Client: The target is acylphosphatase from a Chloroflexota bacterium: MKIVSILINGKVQGVGFRAFVLGCANSRGLIGWVKNLRDGRVNIVAGGSEHDLDVFLAAVKSGPPGSKVNHIIVDEVQYDERLNNGLQNFVVVGR

The starting antibody Fv, numbered sequentially along each chain, is: VH: EVQLQQSGPELVQPGASVKISCKTSGYDFTTLFIHWVKQSHGKSLEWIGGIFPFNGGTSYKQSFKDKATLTVDKSSSTAYMELNSLTSEDSAVYYCATLPVNYWGQGTLVTVSA VL: DILLTQSPAILSVSPGERVSFSCRASQSVEKFLHWFQQRINGSPRLLIEYAKYLVSGIPSRFSGSGSGTDFTLTINSVESEDIADYYCQQIEGGIATFGSGTKLEIK

Structure prediction before any mutation:
Amino acid sequence: MKIVSILINGKVQGVGFRAFVLGCANSRGLIGWVKNLRDGRVNIVAGGSEHDLDVFLAAVKSGPPGSKVNHIIVDEVQYDERLNNGLQNFVVVGR
Amino acid sequence: EVQLQQSGPELVQPGASVKISCKTSGYDFTTLFIHWVKQSHGKSLEWIGGIFPFNGGTSYKQSFKDKATLTVDKSSSTAYMELNSLTSEDSAVYYCATLPVNYWGQGTLVTVSA
Amino acid sequence: DILLTQSPAILSVSPGERVSFSCRASQSVEKFLHWFQQRINGSPRLLIEYAKYLVSGIPSRFSGSGSGTDFTLTINSVESEDIADYYCQQIEGGIATFGSGTKLEIK
């Protein structure tokens, strides 16, 4: 299982973006989470096969109506607290 | 298993309206777009519009803005498309789909005849 | 509005031949381009998503390539079950467009 941390800049809060991400992740059977950051970005941590993560990243770039994805940073990570503590689905974190 | 089950075929008079349902199951209804697609007999697929059930946001192809109305009912996980002022040019099979995700309804045949 | 132009309208080939389907977008759609198969009396079926990713369960003889404005679907060795209409489709920000389609016939 590969784990990636994704940071998304743009018009990505207040537009249903986290719900859209949840749908994209569930469609590929990914585990992980998505949250809004206080600086206006969206942070995603996703775990799955490399192929499923590549398709997921492409899907997230398309975004829901009213959104605009300006910049994405993707890093492979070795550890995430939620995933390493047994998270077995994909969830929206926070409000 | 994800399923999109559409309402049955409709035979209607010119000038009438029809409301097609698309009942979903097997996933979180609020997280995927529902798109509607027209296919006249022997012709290509034509996108009508889409609705995001999370917030009810809609987008329409310009030529369908005054023809189609998309709604959802979250409590029944069902999407609806209403077509108004029907003419013979509206006779077609209509699909609901979760695009680009690969879940399609079976299609609903609408026939408009005098 | 984005226009997707598919060519040719009809391909007629023998079993085992390699065939390519072309889709051209009127403006860049990056990689937000998908390929569907529709057999007679069937619902459309997704083959390739995001220009090049083969959908699970689709035979490996199908492949996709391209980005921006020019996209290709390829069947490496056509089989009789591949008789169908093929559509490209773009979707971004909840707005979608289908190409005009290419009919594949087997001699």

Consultant: Every structure and binding outcome here is a computed prediction, not an assay result.

Client: Take L:E92->V/L:G94->F in CDR-L3. L:E92 grazes the target's S62, and L:G94 its G63 and P65. Should I prioritize this mutant?

Consultant: No, predicted binding falls. L:F94 rests on P65, but L:V92 makes no lasting contact and L:G93 loses its backbone hydrogen bond to S62. Replacing the flexible glycine may distort the loop.

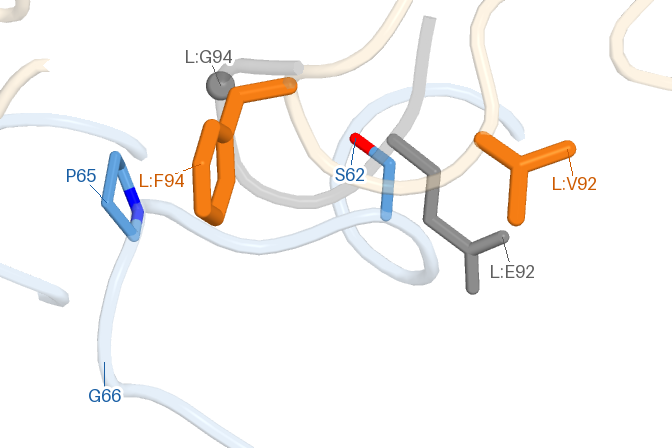
L:E92->V/L:G94->F near S62, P65 and G66, with old side chains gray, new ones orange and target residues blue. Dashes in these pictures mark polar contacts in a single prediction; a bond that most other predictions lack is treated as absent in the text.

Client: Characterise L:F32->V/L:Y53->H/L:G94->V. L:F32 in CDR-L1 lies against K61 and S62, L:Y53 in CDR-L2 covers H51, D54 and V55, and L:G94 skims G63 and P65.

Consultant: Greatly impaired binding is predicted. L:H53 hydrogen-bonds to H51 but leaves D54, and L:V94 meets P65. L:V32 seems too short to reach the target, and the backbone bond to S62 goes again.

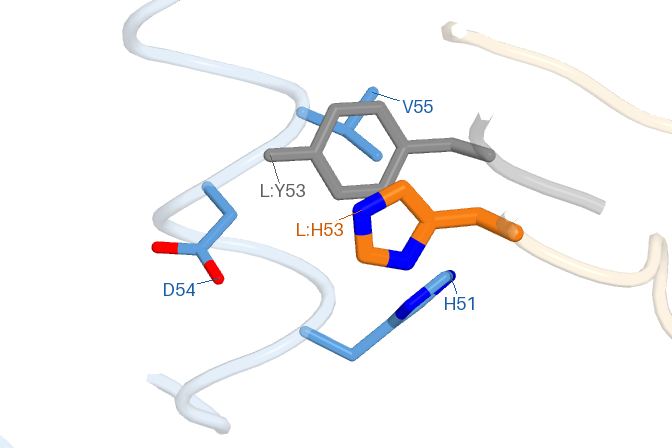
L:Y53->H beside H51, D54 and V55.

Client: Does H:F54->A/L:E49->Q gain or lose affinity? H:F54 in CDR-H2 sits on G16 and A19. Framework residue L:E49 touches V55 and forms a salt bridge with R28.

Consultant: It loses much of its predicted affinity, with no reliable binding pose to inspect. Alanine removes a ring and glutamine removes the charge facing R28; either could matter.

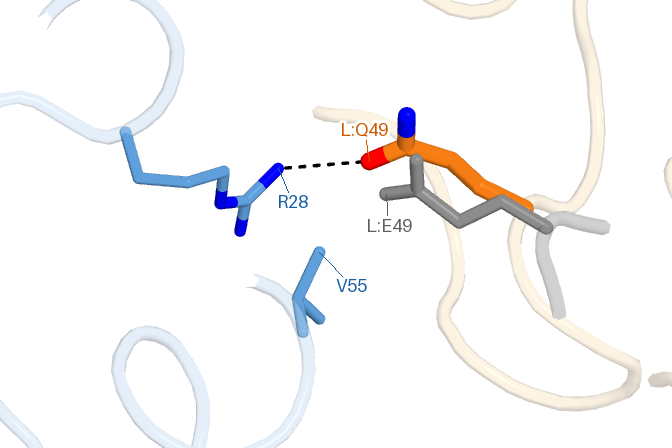
L:E49->Q beside R28 and V55.

Client: Is H:G57->Q/L:G93->Y bad news for binding? H:G57 in CDR-H2 has no stable contact, while L:G93 bonds backbone to backbone with S62 and G63.

Consultant: No, it's predicted to be good news, and this becomes the parent. L:Y93 keeps those bonds, spreads over S62, G63, P64, S67 and K68, and hydrogen-bonds to the V69 backbone. H:Q57 reaches P65, and L:E92 settles against S62. Tyrosine plausibly suits this loop by offering both a broad ring and a polar tip.

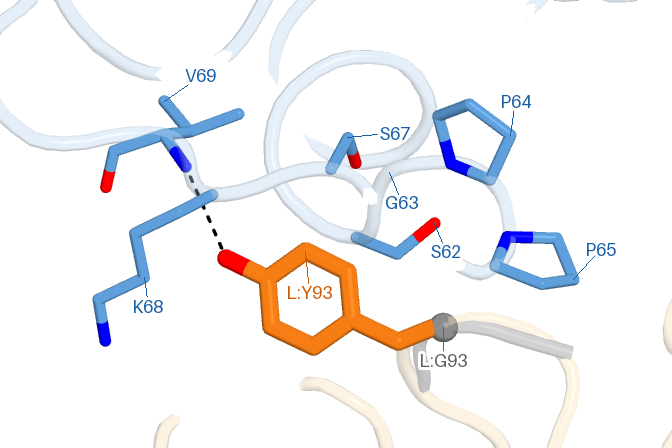
L:G93->Y among S62, G63, P64, P65, S67, K68 and V69.

Client: Is H:T31->W/L:E49->W/L:Y93->A better or worse than the parent? H:T31 in CDR-H1 touches L22, L:E49 pairs with R28, and L:Y93 spans that loop.

Consultant: Far worse in the prediction, with no trustworthy pose. The salt bridge and tyrosine ring are removed together, and two tryptophans may crowd the target's helices, so the blame can't be divided.

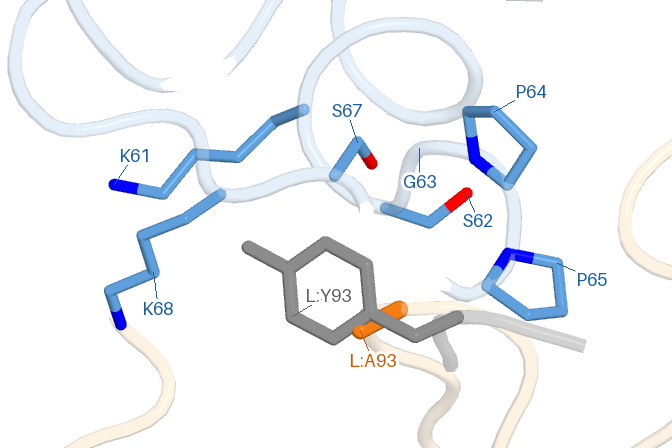
L:Y93->A near K61 through P65, S67 and K68.

Client: Should I prioritize H:D28->E/H:F33->Y in CDR-H1? H:D28 brushes L22, and H:F33 nestles against F20, P64 and P65.

Consultant: No, expected binding drops. H:E28 has no persistent contact, H:Y33 retains only P65, and L:E92 slips from S62. The added hydroxyl may fit poorly in this nonpolar patch.

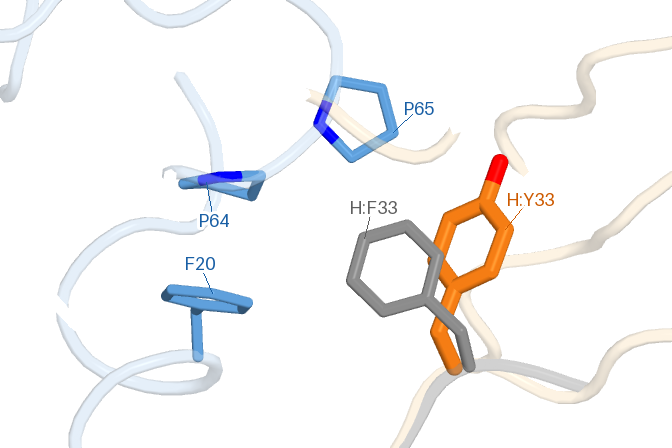
H:F33->Y beside F20, P64 and P65.

Client: How would you characterise H:N55->D/L:Y50->L? H:N55 in CDR-H2 grazes V15 and G16; L:Y50 in CDR-L2 lies across V55, A58 and A59.

Consultant: Modelled binding is severely impaired. H:D55 stays marginal. L:L50 trades A59 for D54, while L:F32 loses S62 and L:Y53 loses V55. Leucine probably can't reproduce the ring's fit along this helix.

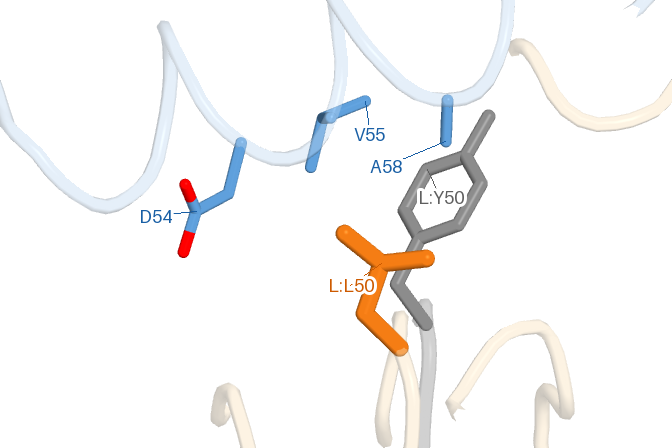
L:Y50->L near D54, V55 and A58, with the old binder laid onto the new pose.

Client: Does L:F32->E/L:I91->H gain or lose affinity? L:F32 leans on K61 and S62, and L:I91 in CDR-L3 just reaches S62.

Consultant: It loses heavily in predicted affinity. L:E32 hydrogen-bonds to S62 but forms no salt bridge with K61, and L:H91 loses touch. One polar bond seems a poor exchange for the ring's surface.

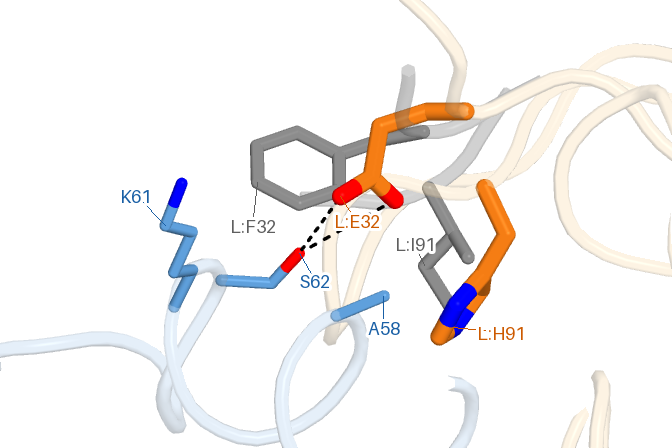
L:F32->E/L:I91->H near A58, K61 and S62.

Client: Is H:L32->F/L:E49->K bad news? H:L32 in CDR-H1 rests on G23, and L:E49 pairs with R28.

Consultant: Yes, very bad news for predicted binding, and no dependable pose emerges. Lysine would put a positive charge opposite R28, and phenylalanine may be too bulky against the helix at G23.

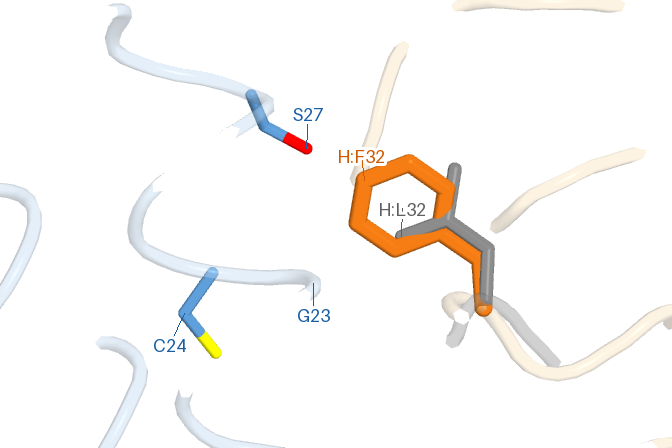
H:L32->F near G23, C24 and S27, with the mutant laid onto the earlier design's pose.

Client: Is L:F32->S/L:E49->D better or worse than the parent? The old residues contact K61 and S62, and R28 and V55, respectively.

Consultant: Predicted binding is much worse, and the pose is uncertain. Aspartate keeps the charge but may fall short of R28. Serine also removes the ring, so this doesn't establish that the acid's length matters.

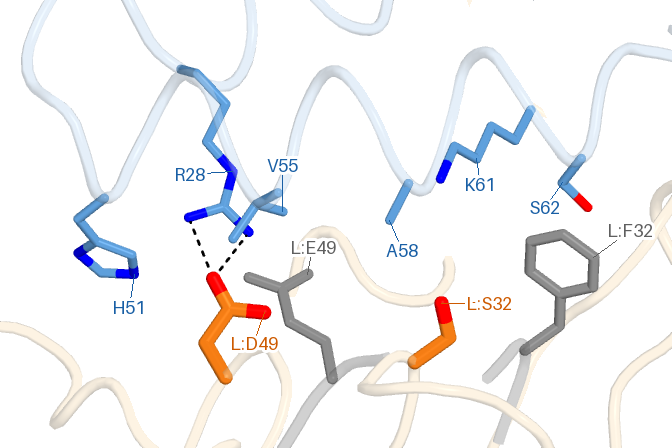
L:F32->S/L:E49->D near R28, H51, V55, A58, K61 and S62.

Client: Should I prioritize H:V101->L/L:L54->Y? H:V101 in CDR-H3 only skims S27, as L:L54 in CDR-L2 does H51.

Consultant: Yes, predicted binding rises, and both replacements enter the parent. H:L101 sits firmly against S27, while L:Y54 rests on H51 and makes a backbone hydrogen bond to it. Each longer side chain seems to close a gap.

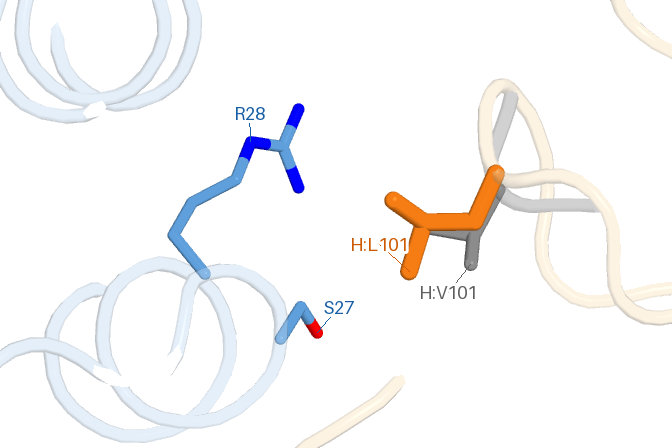
H:V101->L beside S27 and R28.

Client: Characterise L:Y93->M/L:G94->V. L:Y93 reaches from S62 to V69, and L:G94 brushes G63 and P65.

Consultant: Sharply impaired binding is expected. L:V94 gains P65, but L:M93 merely grazes S62 and S67, with the hydrogen bonds gone. Methionine lacks the ring and hydroxyl, and valine may bend the loop out of register.

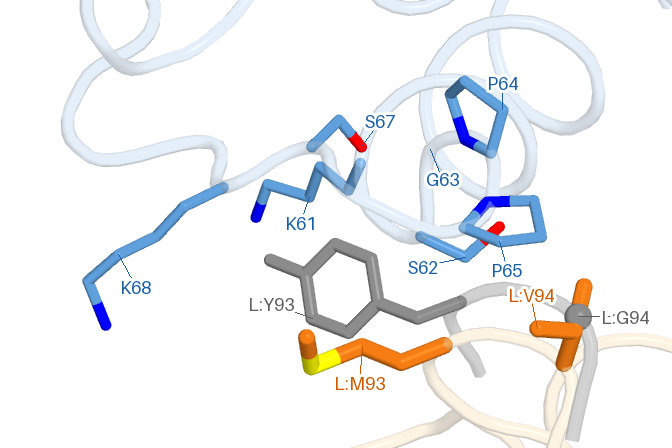
L:Y93->M/L:G94->V near K61 through P65, S67 and K68.

Client: Does H:F54->H/L:Y54->L/L:E92->R gain or lose affinity? H:F54 covers G16 and A19, L:Y54 bonds to H51, and L:E92 touches S62.

Consultant: It gains predicted affinity and becomes the parent. H:H54 keeps only A19, and the restored L:L54 hardly reaches H51. L:R92 holds S62 and adds a hydrogen bond to the K61 backbone. Arginine is the likeliest contributor, since a long hydrogen-bond donor suits the exposed carbonyls at a helix end.

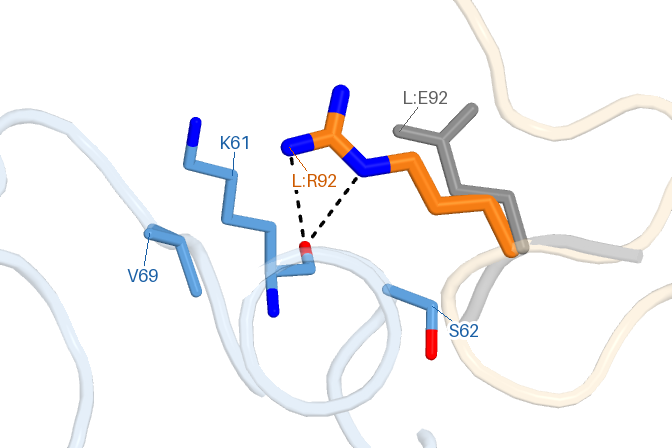
L:E92->R beside K61, S62 and V69.

Client: Is H:L101->F/L:R92->S/L:Y93->N bad news? H:L101 touches S27, L:R92 holds K61 and S62, and L:Y93 lines the adjoining loop.

Consultant: Yes, predicted binding falls steeply. H:F101 and L:S92 make no lasting contact, and L:N93 only brushes S67. The shorter light-chain residues probably lack reach, while phenylalanine may be the wrong shape beside S27.

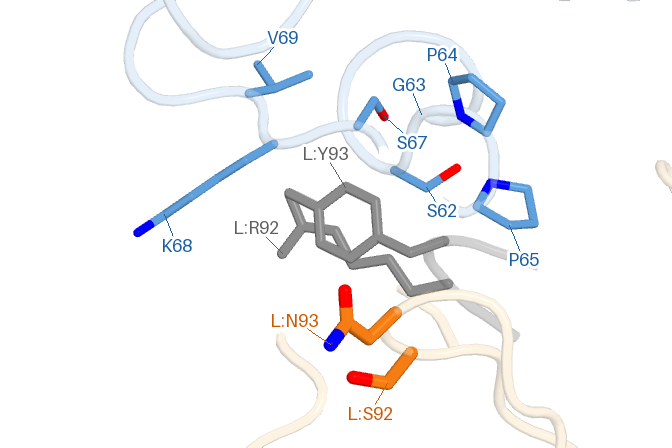
L:R92->S/L:Y93->N near S62 through P65 and S67 through V69.

Client: Is H:T31->R/L:G94->D better or worse than the parent? H:T31 rests on L22 and G23; L:G94 skims G63, P64 and P65.

Consultant: Far worse by prediction, with no credible pose. Both replacements bring bulk and charge to largely nonpolar surfaces, which may be why, though there are no modelled contacts to confirm it.

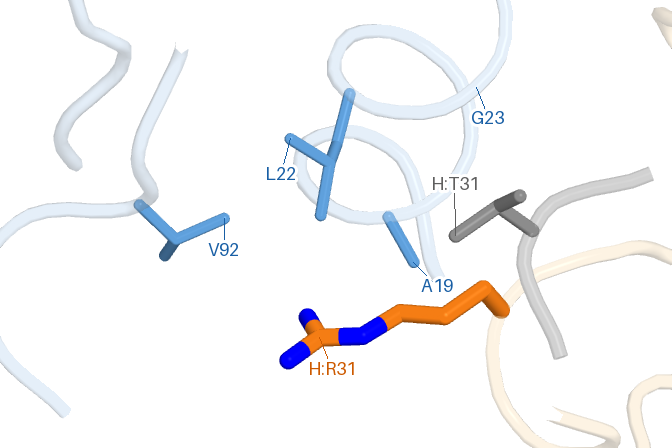
H:T31->R near the target's A19, L22, G23 and V92.

Client: Should I prioritize H:H54->F/H:Q57->G, which restores two starting residues? H:H54 touches A19, and H:Q57 touches P65.

Consultant: There's no particular reason to; predicted binding is about unchanged, and the parent stays. H:F54 regains G16, while H:G57 lets go of P65. Unless those effects cancel, the earlier gains probably owe more to L:Y93 and L:R92 than to these positions.

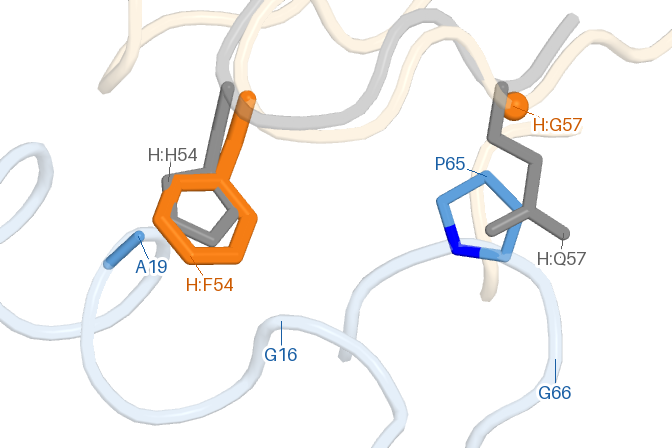
H:H54->F/H:Q57->G near G16, A19, P65 and G66.

Client: Characterise H:H54->L/L:Y50->I. H:H54 sits on A19, and L:Y50 on V55, A58 and A59.

Consultant: Computed binding is strongly impaired. H:L54 only grazes G16 and A19. L:I50 touches D54 and V55 but abandons A58 and A59. L:E30 gains a salt bridge with K61, yet H:T31, L:F32 and L:Y53 each lose a contact, suggesting that the interface shifts without the two rings.

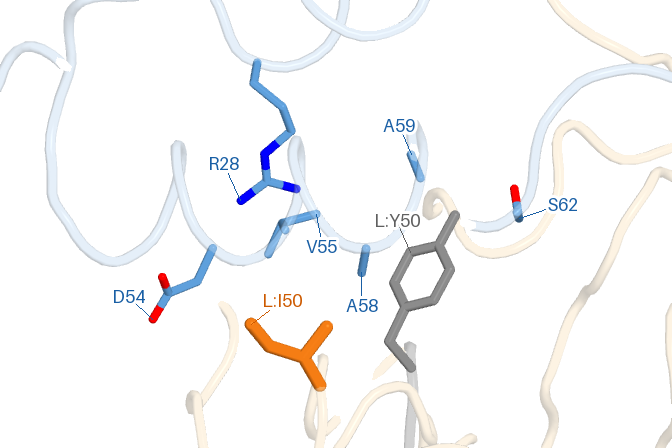
L:Y50->I near R28, D54, V55, A58, A59 and S62.

Client: Does L:Y50->F/L:I91->T/L:R92->Y gain or lose affinity? L:Y50 covers V55, A58 and A59, L:I91 brushes S62, and L:R92 holds K61 and S62.

Consultant: It loses a great deal of predicted affinity, and no convincing pose remains. Phenylalanine keeps the ring, so the loss could come from the missing hydroxyl or from the CDR-L3 replacements, notably removing the arginine that bonds to K61.

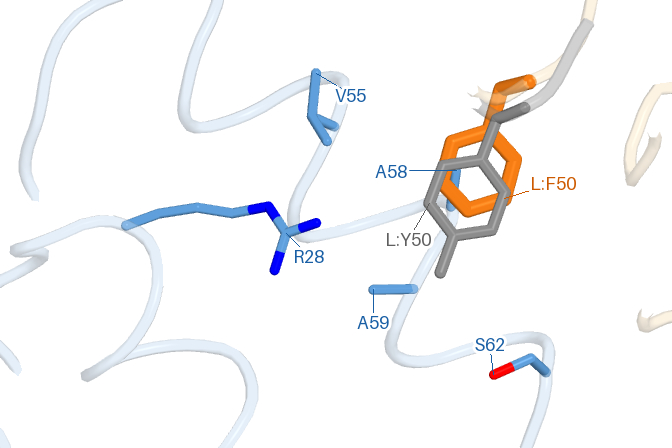
L:Y50->F near R28, V55, A58, A59 and S62, with the mutant laid onto the earlier design's pose.

Client: Which design is best overall?

Consultant: The current parent, carrying H:F54->H/H:G57->Q/H:V101->L/L:E92->R/L:G93->Y. It is predicted to bind far better than the start, with a confidently modelled interface: VH: EVQLQQSGPELVQPGASVKISCKTSGYDFTTLFIHWVKQSHGKSLEWIGGIFPHNGQTSYKQSFKDKATLTVDKSSSTAYMELNSLTSEDSAVYYCATLPLNYWGQGTLVTVSA VL: DILLTQSPAILSVSPGERVSFSCRASQSVEKFLHWFQQRINGSPRLLIEYAKYLVSGIPSRFSGSGSGTDFTLTINSVESEDIADYYCQQIRYGIATFGSGTKLEIK

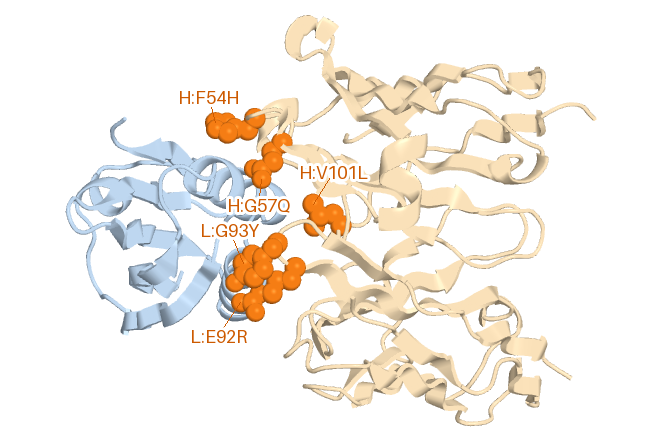
The final complex, with the target pale blue, the binder pale orange and side chains that differ from the start as orange spheres.

Client: What does this target want from a binder?

Consultant: Every mutant combines replacements, so preferences at single positions are inferences. On the light chain, the predictions favor tyrosine at L:93 to cover the loop from S62 to V69, and arginine at L:92 to reach the K61 backbone. They favor glutamate at L:49 opposite R28, and aromatic rings at L:F32, L:Y50 and L:Y53 along the helix from H51 to S62.

On the heavy chain, they favor nonpolar H:F33 and H:F52 around A19, F20 and the prolines P64 and P65. Modest side chains, H:T31 and H:L32, suit the helix at G23, and leucine at H:101 reaches S27. H:54 appears to accept histidine or phenylalanine, and H:57 seems to matter little.

The predictions argue against altering L:E49, removing the interface rings, enlarging H:T31 or H:L32, and replacing L:G94, even with a residue that gains contact with P65.